# Mutations in a minibinder against an archaeal amidotransferase domain

The target, an Asn/Gln amidotransferase domain-containing protein from unclassified Candidatus Micrarchaeota, presents a helical surface where lysines and arginines lie beside alanine, valine and leucine. A binder must cover nonpolar surface while accommodating flexible, positively charged side chains that are costly to remove from water. All structures and binding effects here are computed, not measured.

Target sequence: MARLTREFFNELHSVGVQEAAQRVRERVPKKGSVAPLIKALRGHASELQEEGNSERLIHFVRVLGKARVRSLDSFVQAQLFRGTIGLRVAAVKSLRDLQHSQGLKFALSDEDERVWKPAAAALARVALRGSDEDDRRDAVNALVAAHGVKGGQRPVLSKLLRLLARQMPGRRDPRLLEVVNRAVSK

Starting binder, 65 residues: MSEKEEDKKIYKAVKIMKEKKIKFKDLNPKEADLLDKVLEYYVSNYDKLSKEAKKLMEEVFKKYF

Modelled complex:
């Protein structure tokens, strides 16, 4: 048991994020509880934080997003507060894959453009392609609010809102489209 | 890993995606990942991109979003 778990995680770190995520997804049981898998993933997350190796932690954070491991979304979001730019960026990309608009909203407030720019792109992607109406609404509202406060210093925000105005399906999100159109007209 | 190597990969992806006859719902996961990378690159490099590069990427967005 312990040796097999160690071999599994060693393999996750020996391959790229996409393949590692697929290996995590292959461990999801078709019958029975996912609790043992989630417990093992939480244990590995804790080990990586104690280890202090940012590169391995960055990789694992990205793997959790690509594998759609929503049970660890709080762990992913926590990386926005801890660390190096690399960890914060990894969290942004992971939250994008999880469609976690509330976490991305916080990342949009990061003063470092290496973090807030990817967060803005991620929110635009959630607004355009997100499967959950609440996540799409939260993404639109986050971009509109940031544009209202910092649009003058951050011209790409108005460009993203204009992209949303053009590309968001009016049949899917007529009220959100009205919000976007109002924001870009002023 | 250099910015120059990333630029080459992004422009290659933009060219591929612009020339493909693929609709929004037909993107496979690899193609969706490329679109995500193009959008992120556009936003992250907006102030550095030429008007021509921005227009090219915006055409990809109009086609696939």
């Amino acid at each position: 048991m312990a040796r097999l778990t160690r071999e599994f995680f060693n393999e996750l770190h020996s391959v790229g994020v996409q393949e590692a995520a697929q290996r995590v997804r292959e461990r999801v049981p078709k019958k029975g509880s996912v609790a043992p898998l989630i417990k093992a993933l939480r244990g590995h997350a804790s080990e990586l934080q104690e280890e202090g190796n940012s590169e391995r932690l960055i990789h694992f954070v990205r793997v959790l997003g690509k594998a759609r491991v929503r049970s660890l979304d709080s762990f992913v979001q926590a990386q926005l507060f801890r660390g190096t730019i690399g960890l914060r960026v990894a969290a942004v990309k992971s939250l994008r894959d999880l469609q976690h608009s509330q976490g991305l909203k916080f990342a949009l407030s990061d003063e470092d453009e290496r973090v807030w720019k990817p967060a803005a792109a991620a929110l635009a992607r959630v607004a355009l392609r997100g499967s959950d109406e609440d996540d799409r609404r939260d993404a639109v509202n986050a971009l509109v609010a940031a544009h209202g406060v910092k649009g003058g210093q951050r011209p790409v925000l108005s460009k993203l809102l204009r992209l949303l105005a053009r590309q968001m399906p009016g049949r899917r999100d007529p009220r959100l489209l009205e919000v976007v159109n109002r924001a870009v007209s002023k | 890993m250099s910015e120059k190597e990333e630029d080459k990969k992004i422009y290659k992806a933009v060219k591929i995606m612009k020339e493909k006859k693929i609709k929004f719902k037909d993107l496979n996961p690899k193609e969706a990942d490329l679109l995500d990378k193009v959008l992120e690159y556009y936003v992250s490099n907006y102030d550095k991109l030429s008007k021509e590069a921005k227009k090219l990427m915006e055409e990809v967005f109009k086609k696939y979003f």

## Helix 2 and its neighbours

The first variant changes binder Leu39 to Ile, Glu40 to Ala and Tyr64 to Asp. In helix 2, Leu39 rests against target Ala121 and Arg125, while Glu40 pairs with target Lys93 and touches Pro118. Tyr64, in helix 3, grazes target Arg129. The variant is predicted to perform far worse than the starting design. No reliable bound arrangement emerges, and the three effects cannot be separated.

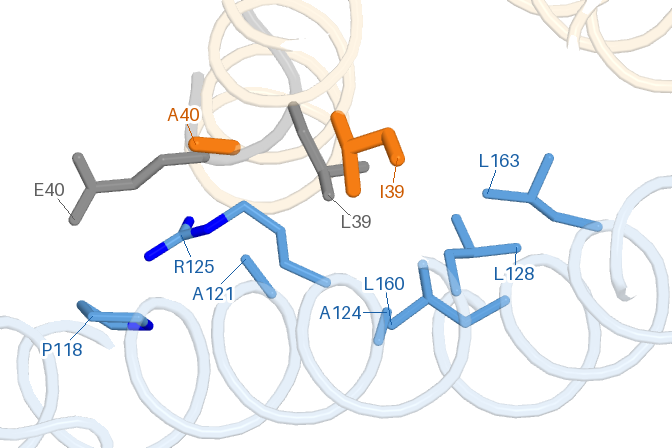
Leu39 to Ile and Glu40 to Ala near target Pro118, Ala121 and Arg125, with old side chains gray, new ones orange and target residues blue. Only one of the repeated predictions is pictured each time, with dashes for its possible hydrogen bonds; the text follows the consensus of the predictions, so the two can differ.

The next variant changes binder Ile22 to Val, Phe24 to Tyr and Tyr46 to Phe. In the loop, Ile22 has no persistent target contact and Phe24 brushes target Arg129; Tyr46, in helix 2, lies against target Val156 and Lys159. Predicted binding improves, making this the running best. Phe46 keeps both partners, and Tyr24 settles against Arg129. Binder Tyr42 and Glu58 engage target Lys159, and binder Lys62 replaces Phe65 against target Gln167. The broader interface may explain the gain, although no single mutation can be credited.

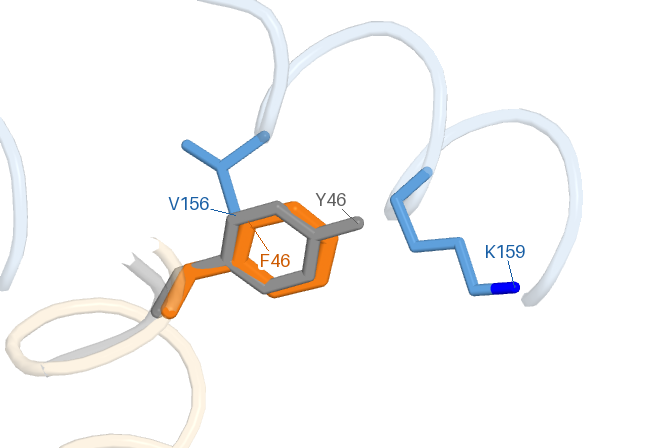
Tyr46 to Phe beside target Val156 and Lys159.

Binder Asp36 to Ala, Glu40 to Asn and Tyr64 to Leu come together. Asp36 forms salt bridges with target Arg96 and Arg125, Glu40 with Lys93, and Tyr64 lies near Arg129. The combination is classed as strongly reducing predicted affinity. It has no dependable placement, plausibly because two acids facing basic residues are neutralized, though Leu64 may contribute.

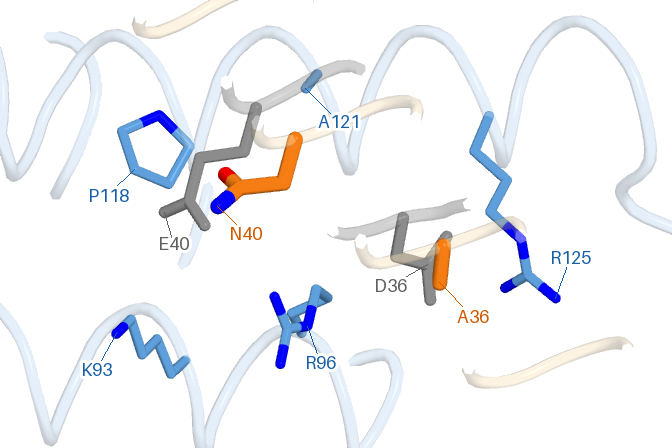
Asp36 to Ala and Glu40 to Asn near target Lys93, Arg96 and Arg125.

Another variant changes binder Glu40 to Trp, Val43 to Pro and Glu58 to Ile. The glutamates pair with target Lys93 and Lys159 respectively, while Val43 nestles among target Lys117, Ala121, Val156 and Leu160. Modelled performance falls far below the running best, with no credible complex. Proline probably disrupts helix 2, and neither salt bridge can survive.

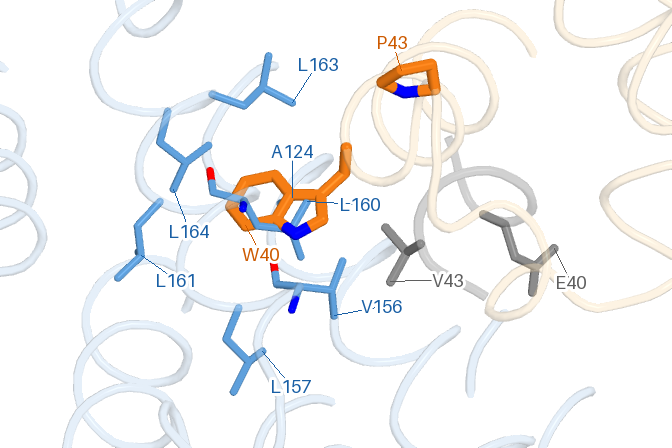
Glu40 to Trp and Val43 to Pro, overlaid on the earlier design's pose, near target Val156 and Leu160.

## Helix 3 and the nonpolar patch

Binder Tyr64 to Gln alone replaces the ring that skims target Arg129. Computed binding is far worse than that of the running best. Gln64 has no lasting target contact, and distant pairings shift: binder Asp33 loses target Lys66, and target Arg96 passes from binder Asp36 to Glu40. The tyrosine may therefore support the binder's fold or orientation.

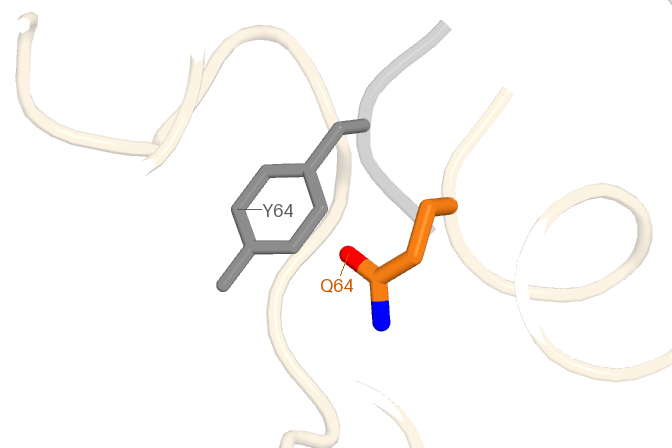
Tyr64 to Gln, with no target residue close enough to draw.

Binder Phe61 to Thr changes a helix 3 residue resting on target Leu163. The mutation is predicted to reduce affinity. Thr61 still reaches Leu163, but binder Tyr42 and Glu58 lose target Lys159. A small polar side chain probably fills this nonpolar space less well.

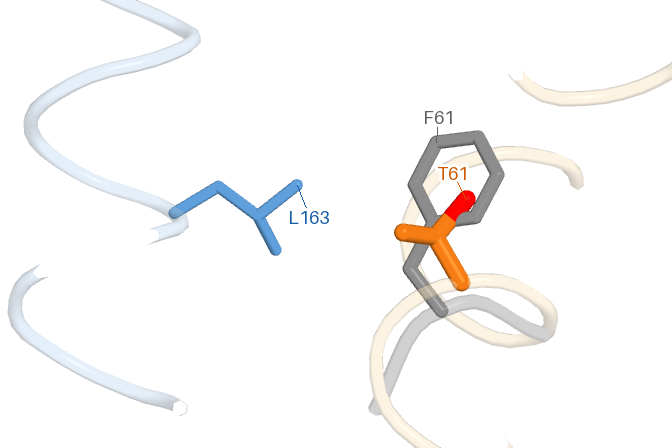
Phe61 to Thr beside target Leu163.

The next variant combines binder Tyr24 to Asn, Val43 to Phe and Asp47 to Trp. Tyr24 leans on target Arg129, Val43 sits between target Ala121 and Leu160, and Asp47 grazes target Lys117 and Pro155. It is expected to perform far worse than the running best, and its placement is unresolved. Crowding at position 43 is one possible cause.

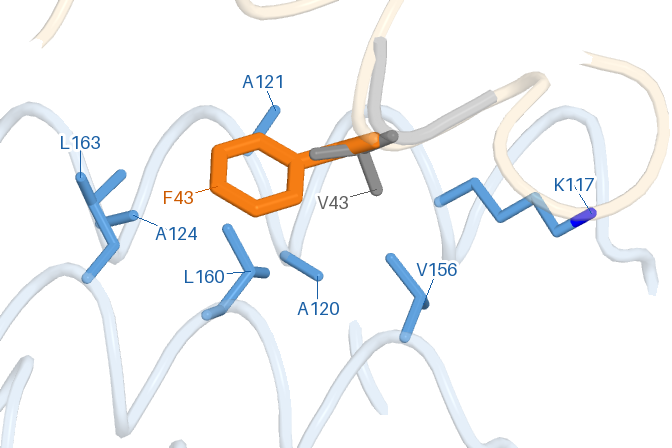
Val43 to Phe, overlaid on the earlier design's pose, among target Lys117, Ala121, Val156 and Leu160.

Binder Leu39 to Phe, Glu58 to Lys and Phe65 to Leu follow. Leu39 touches target Ala121 and Arg125, Glu58 pairs with Lys159, and the terminal Phe65 covers Leu128 and Arg129. Predicted binding is worse than that of the running best. Phe39 reaches target Ala124, Leu160 and Leu163, while binder Phe61 loses Leu163. Leu65 keeps Leu128 and makes a backbone hydrogen bond to Arg129, but Lys58 only brushes target Arg166. The lost salt bridge and displaced packing may outweigh the additions.

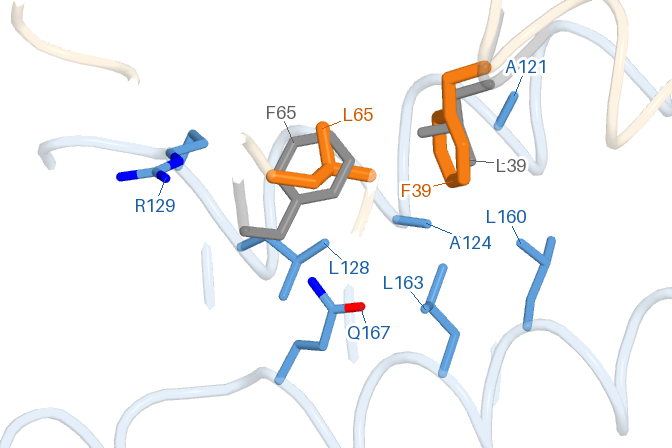
Leu39 to Phe and Phe65 to Leu near target Ala121, Leu128, Arg129 and Leu163.

## The acidic face and helix 1

Binder Asp36 to Glu lengthens the acid that bridges target Arg96 and Arg125. The mutation is computed to be strongly affinity-reducing. Glu36 retains only Arg125, binder Glu40 switches from target Lys93 to Arg96, and binder Asp33 loses target Lys66. Since the charge is unchanged, this network apparently depends on side-chain length.

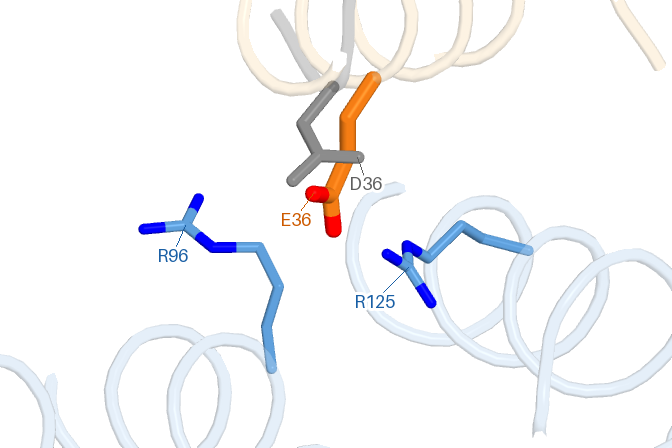
Asp36 to Glu with target Arg96 and Arg125.

Binder Lys9 to Tyr alters a helix 1 position with no persistent target contact. The variant is predicted to outperform the running best and is carried forward. Tyr9 also makes no lasting contact, although binder Phe65 gains target Arg125. The contacts give no direct explanation; an effect on the binder's own packing is possible.

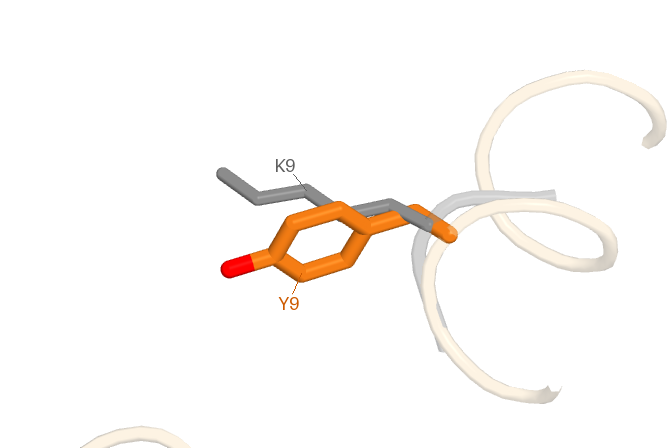
Lys9 to Tyr, with no target residue close enough to draw.

## The C-terminal aromatics and helix 2

The next variant changes binder Leu56 to Glu, Tyr64 to Phe and Phe65 to Leu. Leu56 has no regular target partner, Tyr64 grazes target Arg129, and Phe65 now contacts target Arg125, Leu128, Arg129 and Gln167. Modelled binding is worse than that of the running best. Positions 56 and 64 gain no contacts, and Leu65 keeps only Leu128, so reduced terminal packing may contribute.

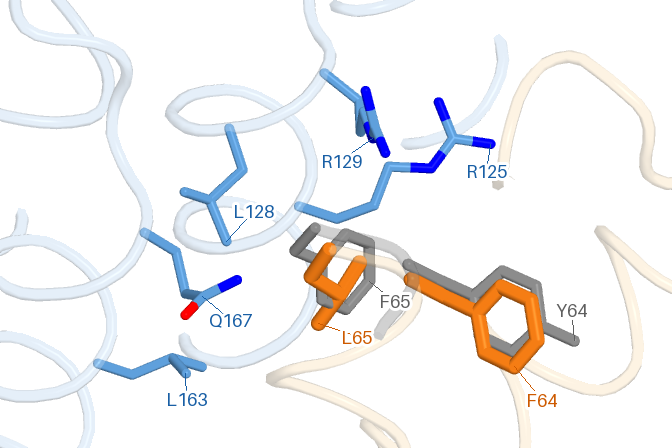
Phe65 to Leu and Tyr64 to Phe near target Arg125, Leu128 and Arg129.

Binder Phe65 to Leu alone isolates the ring that makes those terminal contacts. It is classed as sharply lowering predicted affinity. Leu65 touches target Leu128 and Leu163 but loses both arginines and Gln167. A flat aromatic face probably suits these long side chains better. The contacts do not explain why the preceding triple mutation costs less.

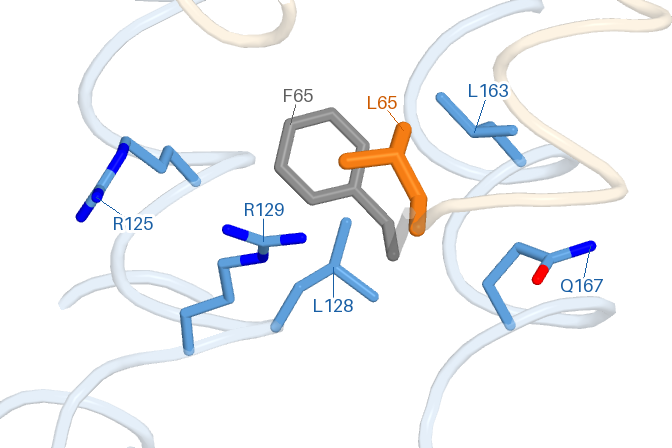
Phe65 to Leu among target Arg125, Leu128, Arg129 and Leu163.

Binder Ser44 to Val next joins Tyr64 to Phe and Phe65 to Leu. Ser44 makes a backbone hydrogen bond to target Lys117, and both aromatics adjoin target Arg129. Predicted performance is far worse than that of the running best. Val44 keeps the bond and adds target Pro118, but Leu65 again misses the arginines, and binder Asp33 and Asp36 lose target Lys66 and Arg96 respectively. Leu65 alone could account for a drop this large.

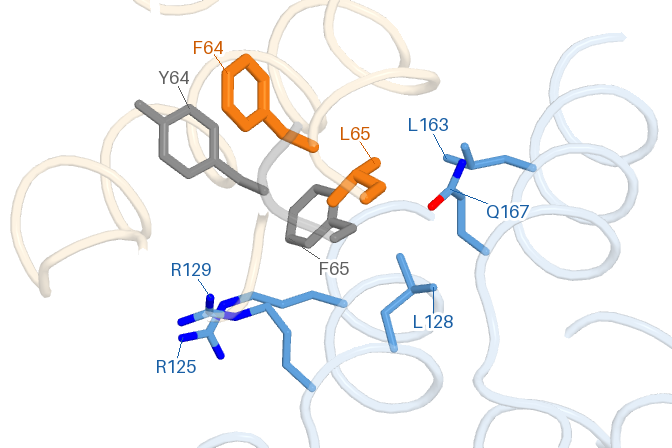
Phe65 to Leu and Tyr64 to Phe near target Leu128, Leu163 and Gln167.

Another variant changes binder Lys25 to Trp, Asp33 to Arg and Glu40 to Trp. Lys25, in the loop, skims target Arg129, while the acids pair with target Lys66 and Lys93. Expected binding falls far below that of the running best, with no well-defined complex. Charge repulsion at position 33 and uncharged bulk at 40 are plausible contributors.

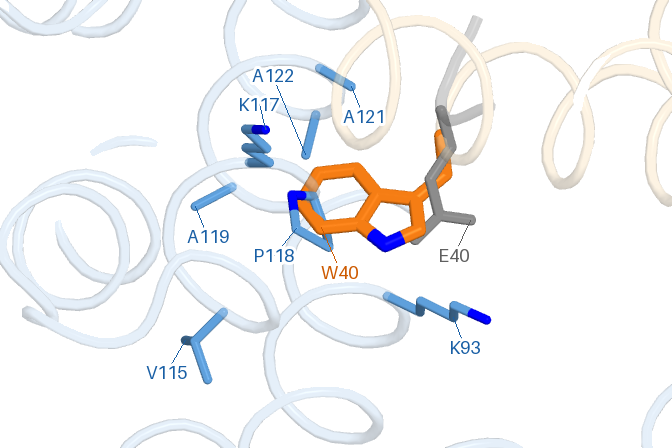
Glu40 to Trp, overlaid on the earlier design's pose, near target Lys93 and Pro118.

Binder Tyr64 to Phe alone removes the hydroxyl from the residue bordering target Arg129. The mutation is predicted to be affinity-reducing. Phe64 still grazes Arg129, but binder Lys62 loses its backbone hydrogen bond to target Gln167, and binder Phe65 leaves target Arg125. The hydroxyl may help position the C-terminus.

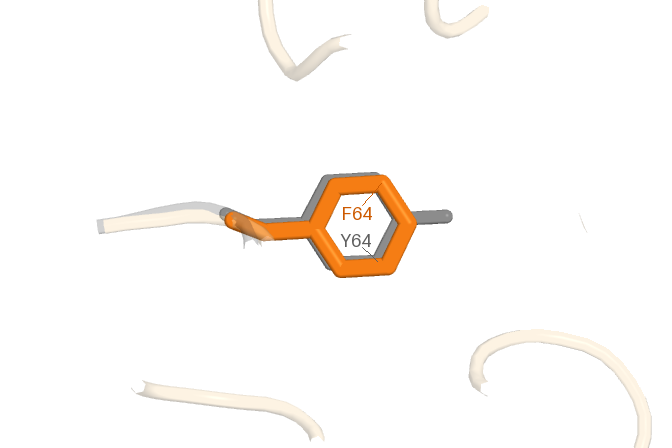
Tyr64 to Phe, with no target residue close enough to draw.

Binder Phe61 to Trp enlarges the ring on target Leu163. The variant is modelled to perform worse than the running best. Trp61 keeps Leu163 and adds target Ala124, Leu128, Leu160, Leu164 and Gln167. These contacts do not explain the decline, although the threonine and tryptophan results together suggest a space sized for phenylalanine.

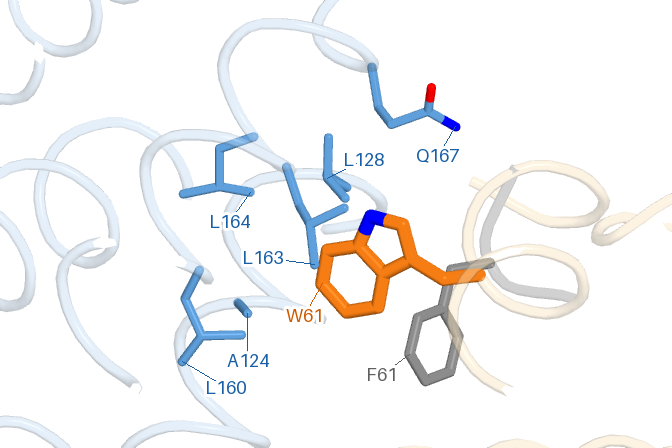
Phe61 to Trp among target Leu128, Leu160, Leu163 and Leu164.

## The whole interface

The best design carries Lys9 to Tyr, Ile22 to Val, Phe24 to Tyr and Tyr46 to Phe. It is predicted to bind far better than the starting design, with a confidently modelled interface.

Final sequence: MSEKEEDKYIYKAVKIMKEKKVKYKDLNPKEADLLDKVLEYYVSNFDKLSKEAKKLMEEVFKKYF

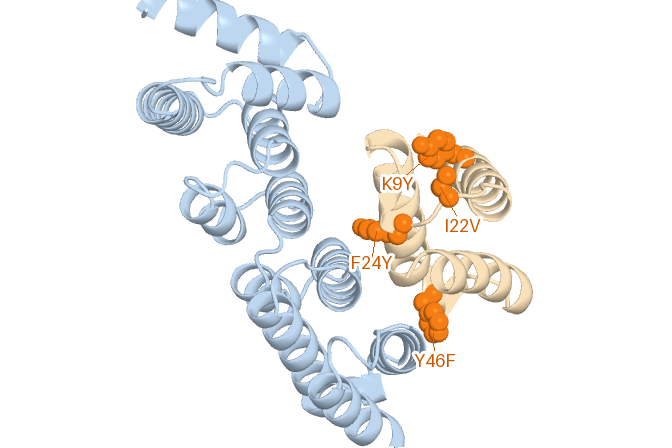
The final complex, with the target pale blue, the binder pale orange and side chains that differ from the start as orange spheres.

The predictions favor acids at binder positions 33, 36, 40 and 58, facing target Lys66, the Arg96 and Arg125 pair, Lys93 and Lys159 respectively. Only position 36 is tested alone, and there aspartate is preferred to glutamate. Binder Leu39, Val43, Phe46 and Phe61 cover the nonpolar patch, with phenylalanine preferred at 61, while the rings of Tyr24 and Phe65 lie against target arginines. Tyrosine is also favored at binder positions 9 and 64, despite little or no direct contact.

The predictions disfavor leucine at 65 and, on the less certain evidence of combined mutations, removing or reversing the interface acids or placing proline or a large ring at 43. Touching more of the target does not by itself improve predicted binding.